The binder, an antibody Fv, covers a mixed surface on a bacterial DNA polymerase beta-like protein region. Helices carrying both hydrophobic and charged side chains lie beside strands with exposed backbone, and loops border the patch.

Target sequence: MDKNTVITAIIFFEKCLTDKGINISKIILFGSYANGTPDNESDVDLVIVSNDFDGKNIFERATLTKEAEILTIKKYLIPLDIITFSDKEFESQSINGEIIYDKTKKAA

Starting design: VH: EVQLVESGGGLVKPGGSLKLSCAASGFNLGFYYMSWVRQTPEKRLELVAHIDGLDGGTYYPDTVKGRFTISRDNAKNTLYLQMSSLKSEDTAMYYCTRLHSSSLGAQYWGQGTTLTVSS VL: DIVMTQSHKFMSTSVGDRVSITCKASQDVDNYRAWYQQRPGQSPKLLIYSDDLRYTGVPDRFTGSGSGTDFTFTISSVQAEDLAVYYCQQSFEYSLTFGGGTKLEIK

Structure prediction before any mutation:
Amino acid sequence: MDKNTVITAIIFFEKCLTDKGINISKIILFGSYANGTPDNESDVDLVIVSNDFDGKNIFERATLTKEAEILTIKKYLIPLDIITFSDKEFESQSINGEIIYDKTKKAA
Amino acid sequence: EVQLVESGGGLVKPGGSLKLSCAASGFNLGFYYMSWVRQTPEKRLELVAHIDGLDGGTYYPDTVKGRFTISRDNAKNTLYLQMSSLKSEDTAMYYCTRLHSSSLGAQYWGQGTTLTVSS
Amino acid sequence: DIVMTQSHKFMSTSVGDRVSITCKASQDVDNYRAWYQQRPGQSPKLLIYSDDLRYTGVPDRFTGSGSGTDFTFTISSVQAEDLAVYYCQQSFEYSLTFGGGTKLEIK
């Protein structure tokens, strides 16, 4: 899977989340696709940042992201592996990755 | 590569205690839901506990609640299961698992460690 | 807790056959359903998640389907290496309960 196809799928994923009313702050690609070292077994590793996750456990967050994930996997045939953070949780983390979407910084 | 390696199993008398460990590598344990799943001699699979790696929230089924404690040490990237008041029905192979964030299926499993509770 | 019932503990089949393993949930679990394979001497491994999605590296011959409370796991052309116990699981609620398992025997 080339990186341009992966980026296209992530953009579709963001739209699916937004269509469900989830206010996305950032989407970050990390892992092998961000490092340029993917193999045939590589997942697409994503961090999803949103204040809509604040105060929610993993089961509650799964209800917010699951439909968008399924739609994206079926359309692009890519394996997704998602980590979710609130904005505050993300500020305390050090994630090495490529920002694919940033609501606060649209100019790229 | 994601790896989970359980250790600490053994033979214990009823009423005894034992602590299991699961060394995680290839990922940050603090970002994921982790669980202990056991397999009985009859080959049934049962959730024993799960923990949210980020906020530390836990869940226990009634069969072990009050007797077992799941915990983690994010600095050591290690998951634990402290077991006390052990019963013969706790005899099983114990697996450490990492849950898939959106489906909540057990994405990765260790090789397991065996607990035998016998007089 | 949500009870997951696999009505057949054993099933016998031949290489090349189509086989279906069923699971019934005690209530609607939406698409929070998974199927696992455990080969002899190995740990369980995830095959199907979210009802019908194949996990990474799982062959096309393995499919999941179902609706409401009734779910089916199908192997379209059984191979010798498919000798295993197959488990269903719900992840709709915190209990994460498993079915009792179905052992597939290959003649």

Numbering is sequential along each chain rather than following an antibody scheme. Binder residues are marked heavy-chain or light-chain, and all others belong to the target. Every structure and outcome is computed, and none is confirmed by experiment. Each round is compared with the baseline, the best design up to that point.

## Round 1: Light-chain 94

With light-chain Y94P, in CDR-L3, the design is predicted to bind better. The tyrosine hydrogen-bonds to target N57 and rests against F59, whereas proline keeps only the F59 contact. The hydrogen bond thus seems dispensable, and a compact ring that stiffens the loop may suit this spot. Y94P enters the baseline.

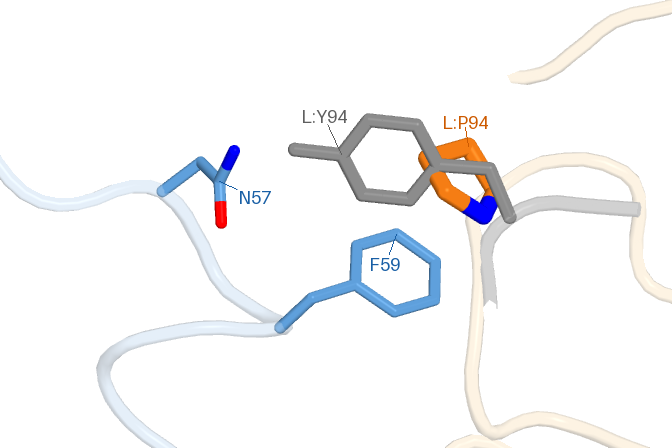
Light-chain Y94P beside target N57 and F59, with the old side chain gray, the new one orange and target residues blue. Throughout, dashed lines are the polar contacts of just the one model drawn; the text follows the consensus of the predictions, so the two can differ.

## Round 2: Heavy-chain 100

Heavy-chain H100R, in CDR-H3, gives a computed affinity about level with the baseline. Arginine retains histidine's hydrogen bond to the target L80 backbone and adds a salt bridge to E69. The cost of stripping water from both charges may offset their attraction. The replacement is set aside.

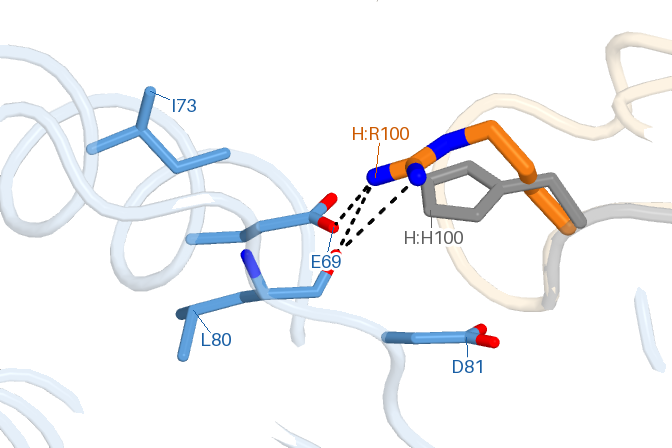
Heavy-chain H100R with target E69, I73, L80 and D81.

## Round 3: Heavy-chain 52, 100 and 102

After heavy-chain D52E, H100R and S102T, the binder is expected to show roughly unchanged affinity. In CDR-H2, glutamate reaches target N57, where aspartate has no lasting contact. Arginine again pairs with E69, and threonine adds packing on E69 and I82. Elsewhere, heavy-chain L54 gains Q93 while heavy-chain F31 loses I83. None of the replacements is kept.

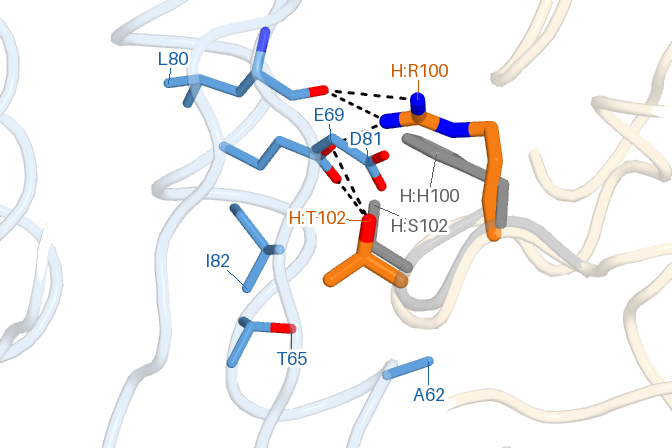
Heavy-chain S102T and H100R with target T65, E69, L80, D81 and I82.

## Round 4: Heavy-chain 102

With heavy-chain S102T alone, modelled recognition of the target is intact. Threonine preserves serine's hydrogen bond to target E69 and also lies against E69 and I82. This CDR-H3 site apparently has room for a methyl group but gains little from it. Serine stays.

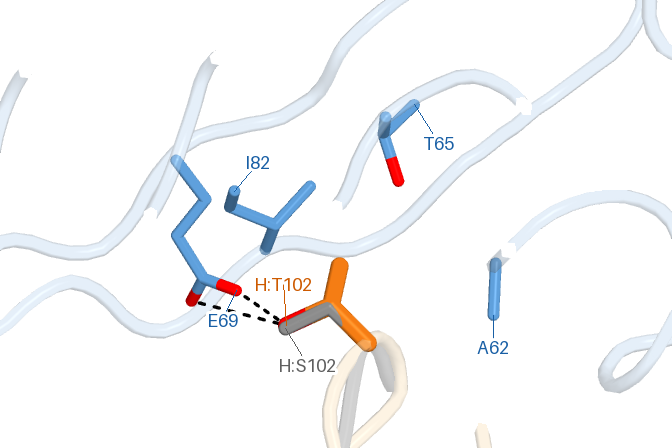
Heavy-chain S102T with target A62, T65, E69 and I82.

## Round 5: Light-chain 32

The light-chain Y32W variant, altered in CDR-L1, is predicted to bind much as the baseline does. Both aromatic rings cover target A62 and K66, and the broader tryptophan extends to T63. The extra coverage of the helix brings no clear benefit, and the baseline stands.

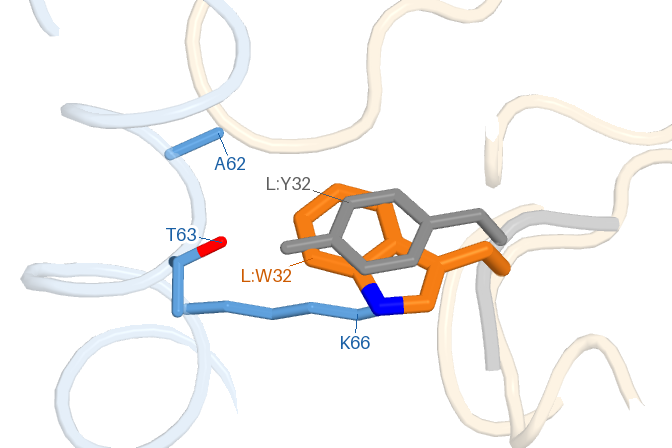
Light-chain Y32W against target A62, T63 and K66.

## Round 6: Heavy-chain 33 and 100, light-chain 32

Combining heavy-chain Y33L and H100R with light-chain Y32W raises the computed affinity. In CDR-H1, leucine trades tyrosine's hydrogen bond to the target I58 backbone for hydrophobic contact with both I58 and F59. Arginine pairs with E69 but lacks the L80 bond, and tryptophan again reaches T63. Heavy-chain S102 shifts its hydrogen bond from E69 to T65, while heavy-chain L54 and L104 lose E89 and I58 respectively.

H100R and Y32W are each neutral alone, which makes Y33L a plausible contributor, but it is never tested separately and the three may cooperate. All are carried forward.

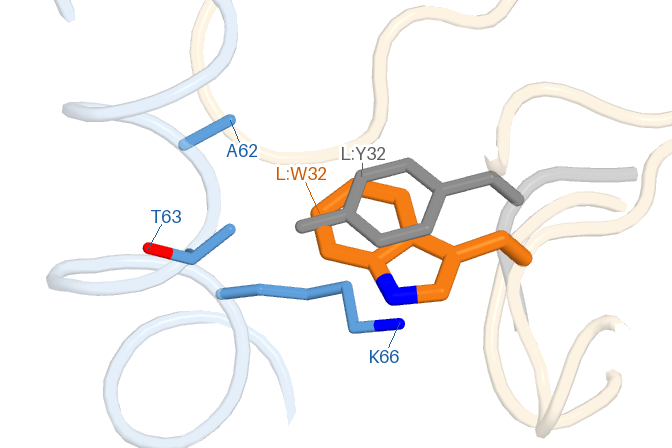
Light-chain Y32W with target A62, T63 and K66.

## Round 7: Light-chain 55

After light-chain Y55F, in CDR-L2, expected affinity is on a par with the baseline. Tyrosine only grazes target D43, and phenylalanine makes no persistent contact, so the hydroxyl probably contributes little. Tyrosine remains.

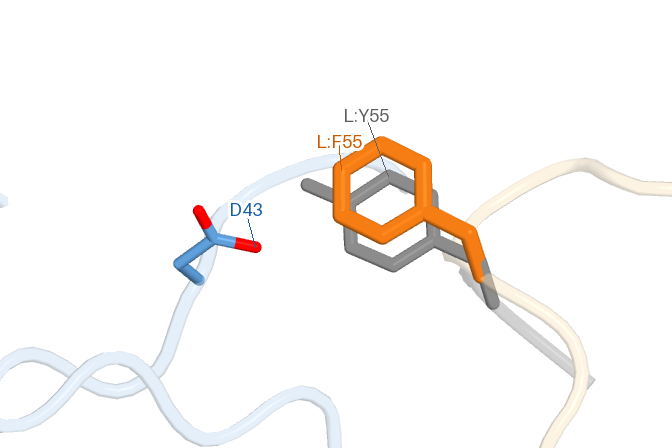
Light-chain Y55F near target D43.

## Round 8: Light-chain 53

In the light-chain L53R variant, modelled recognition is poorer. This CDR-L2 leucine nestles against target I70, I73 and K74. Arginine loses I73 and brings a positive charge close to K74, while light-chain D51 loses its I70 contact and its salt bridge to K74. Repulsion and reduced hydrophobic cover are likely causes. Leucine is retained.

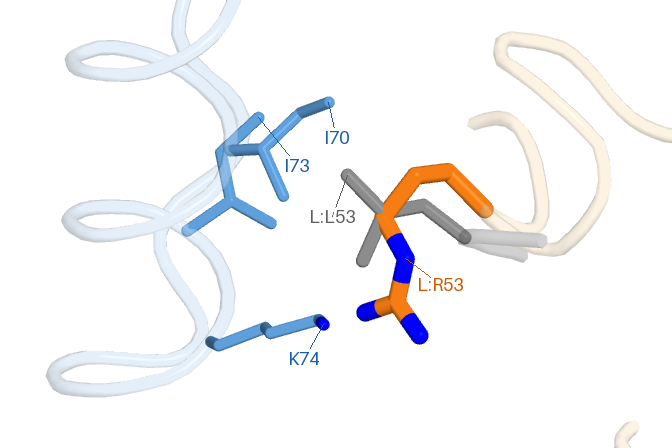
Light-chain L53R with target I70, I73 and K74.

## Round 9: Heavy-chain 55 and 102, light-chain 94

With heavy-chain D55Y and S102Y and light-chain P94E, the design is predicted to bind worse. The CDR-H2 aspartate only brushes target N57, whereas its tyrosine successor touches K56 and hydrogen-bonds to R61, E89 and the G55 backbone. However, heavy-chain Y102 gives up T65 and E69, light-chain E94 gives up F59, and heavy-chain L104 leaves A62. The losses seem to outweigh the new bonds, though this round cannot apportion the effect. The set is dropped.

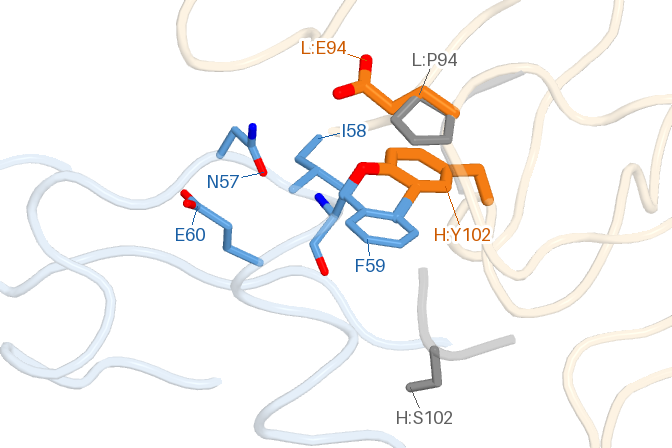
Heavy-chain S102Y and light-chain P94E with target N57, I58, F59 and E60, the old binder laid onto the new pose.

## Round 10: Heavy-chain 102

Heavy-chain S102K lowers the computed affinity. Serine hydrogen-bonds to target T65 and fits against T65 and E69. Lysine touches only A62, which heavy-chain L104 loses, and forms no salt bridge with E69. The long side chain probably fits too poorly to exploit the nearby acid. Serine stays.

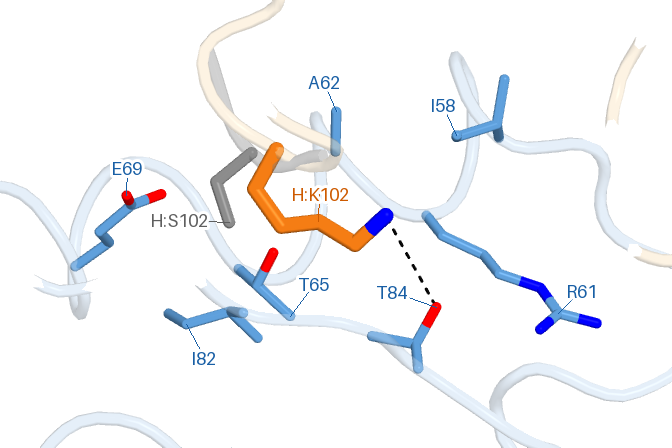
Heavy-chain S102K with target A62, T65, E69 and I82.

## Round 11: Light-chain 51

After light-chain D51I, in CDR-L2, the binder is expected to hold about the same affinity. Aspartate touches target I70 and pairs with K74, while isoleucine has no stable partner. Light-chain S50 moves from K66 to I70 and light-chain N31 engages K66 further, perhaps compensating. The salt bridge appears nonessential, so its loss alone is unlikely to explain round 8. The baseline is unchanged.

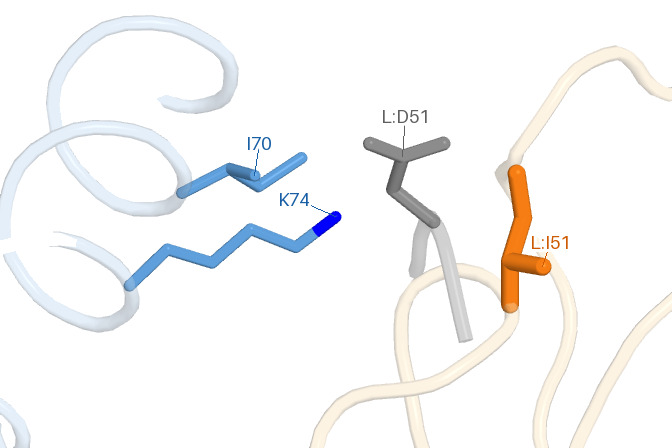
Light-chain D51I near target I70 and K74.

## Round 12: Heavy-chain 102

With heavy-chain S102Y alone, modelled recognition is weaker. Tyrosine spreads across target K66, E69, I70 and I73 but forfeits serine's bond to T65. Light-chain S50 and L53 lose K66 and I70 respectively, suggesting that the ring takes surface from its neighbors. This replacement may also account for some of the decline in round 9. It is discarded.

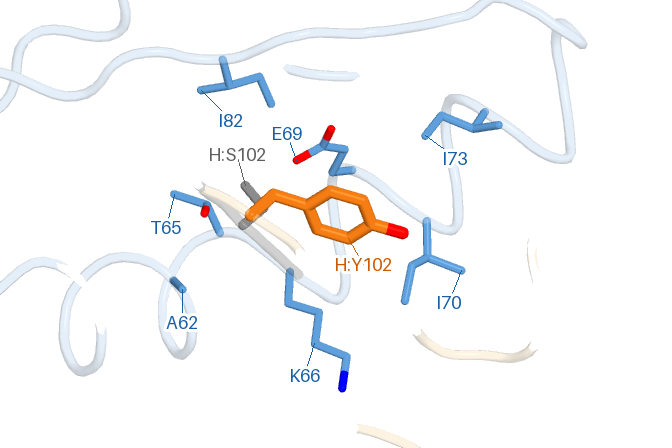
Heavy-chain S102Y with target T65, K66, E69, I70 and I73.

## Round 13: Heavy-chain 101

The heavy-chain S101A variant, altered in CDR-H3, is predicted to bind about as well as the baseline. Serine sits against target I82 and hydrogen-bonds to its backbone, while alanine merely skims I58, A62, I82 and I83. The contacts do not explain why the loss is tolerated. Serine is kept.

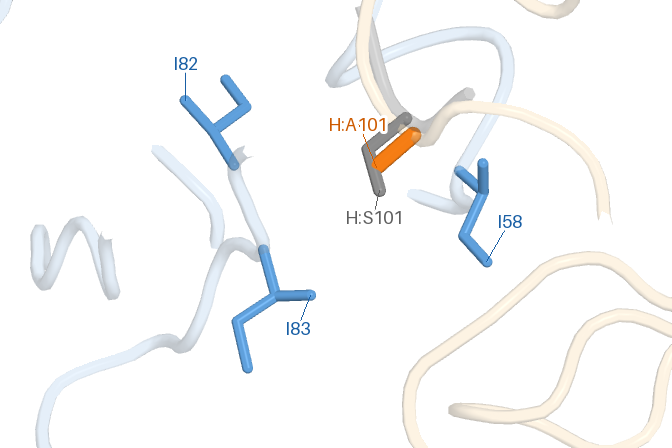
Heavy-chain S101A with target I58, I82 and I83.

## Round 14: Heavy-chain 53

Heavy-chain G53P, in CDR-H2, increases the computed affinity. Glycine has no consistent contact, whereas proline presses against target I58, and heavy-chain L54 regains E89. The ring supplies hydrophobic surface and may also hold the loop in a suitable shape. G53P joins the baseline.

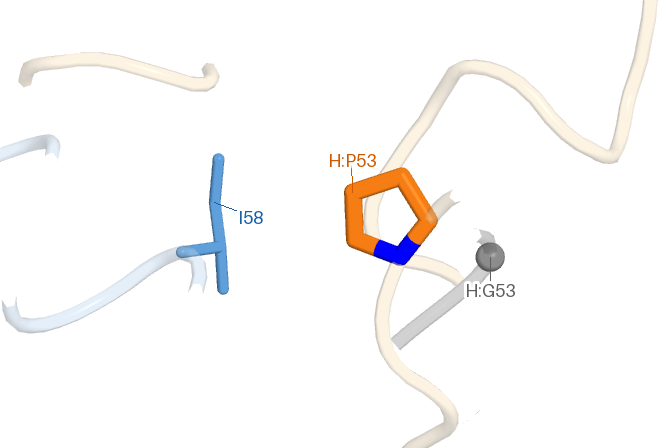
Heavy-chain G53P against target I58.

## Round 15: Light-chain 55

After light-chain Y55F on this newer baseline, expected affinity again holds steady. As in round 7, only a glancing contact with target D43 disappears, consistent with a peripheral position. The replacement is not adopted.

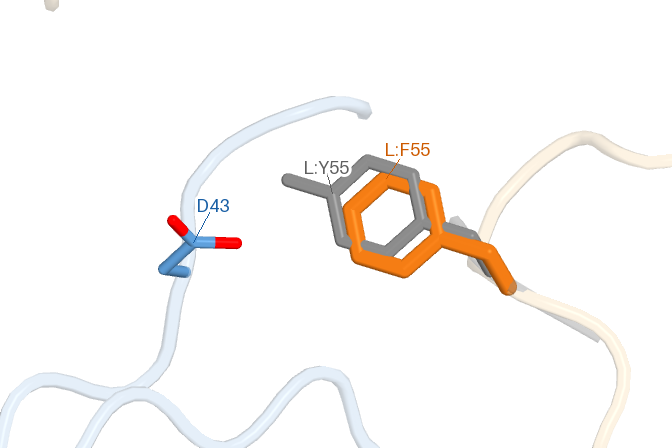
Light-chain Y55F beside target D43.

## Round 16: Heavy-chain 52, 54 and 102

With heavy-chain D52E, L54I and S102T, modelled recognition is essentially unaltered. Glutamate keeps the hydrogen bond that aspartate now makes to the target I58 backbone and adds N57. Isoleucine keeps F85 and E89 and adds Q93. Threonine gains I82 and bonds to E69 instead of T65. Heavy-chain D55 comes near the like-charged E89, possibly offsetting these additions. The baseline stands.

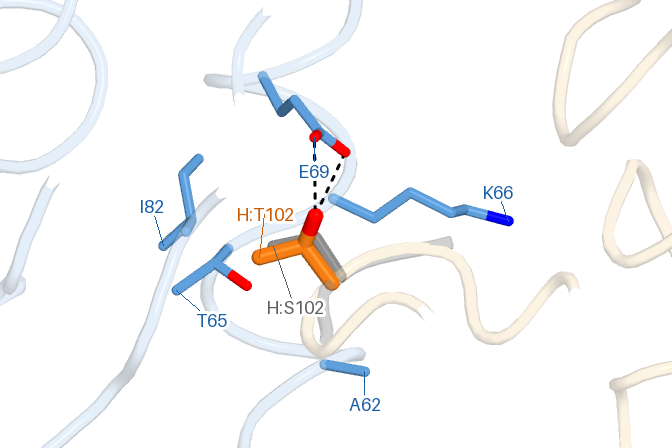
Heavy-chain S102T with target T65, K66, E69 and I82.

## Round 17: Heavy-chain 31

The heavy-chain F31Y variant, altered in CDR-H1, is predicted to bind no differently. Either ring covers target I83, F85, Q93 and I95, and tyrosine adds a hydrogen bond to Q93. That bond may simply substitute for one to water. Phenylalanine remains.

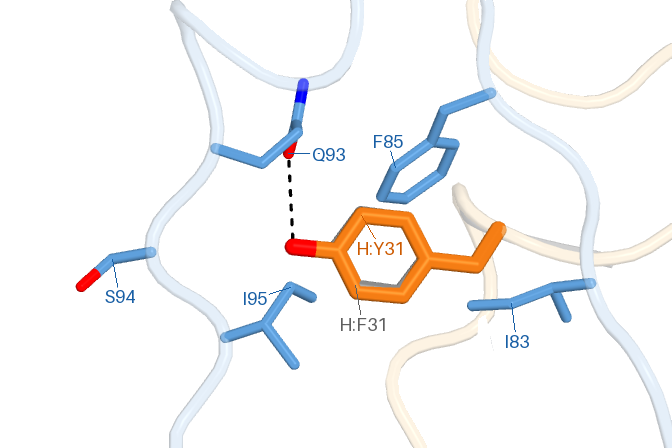
Heavy-chain F31Y with target I83, F85, Q93 and I95.

## What the target asks of a binder

The best design overall comes from round 14 and carries heavy-chain Y33L, G53P and H100R with light-chain Y32W and Y94P. It is predicted to bind far better than the start, and its interface is modelled with confidence.

Final design: VH: EVQLVESGGGLVKPGGSLKLSCAASGFNLGFYLMSWVRQTPEKRLELVAHIDPLDGGTYYPDTVKGRFTISRDNAKNTLYLQMSSLKSEDTAMYYCTRLRSSSLGAQYWGQGTTLTVSS VL: DIVMTQSHKFMSTSVGDRVSITCKASQDVDNWRAWYQQRPGQSPKLLIYSDDLRYTGVPDRFTGSGSGTDFTFTISSVQAEDLAVYYCQQSFEPSLTFGGGTKLEIK

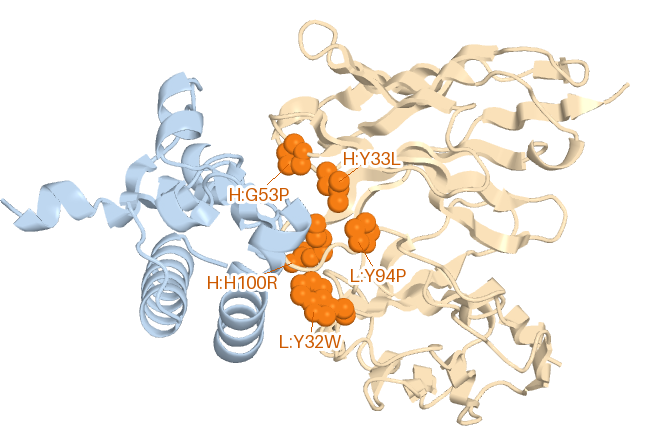
The whole final complex, with the target pale blue, the binder pale orange and side chains that differ from the start as orange spheres.

The predictions favor compact hydrophobic side chains around target I58 and F59. Prolines at heavy-chain 53 and light-chain 94 each help on their own, while heavy-chain L33 is supported only in combination. Aromatic rings suit heavy-chain 31, over target I83, F85 and I95, and light-chain 32, over A62 and K66. Light-chain 53 favors leucine over arginine against I70, I73 and K74.

Heavy-chain 102 favors a small hydroxyl-bearing residue, serine or threonine, beside target T65 and E69. Salt bridges from heavy-chain R98 to D81 and heavy-chain R100 to E69 complete the polar contacts of that loop's base, though the former is untested and the latter brings no gain alone.

The predictions argue against long or bulky side chains at heavy-chain 102 and positive charge at light-chain 53, next to target K74. They also give little reason to pursue extra hydrogen bonds or salt bridges for their own sake, since every improving round leaves nonpolar side chains fitted against I58 or F59.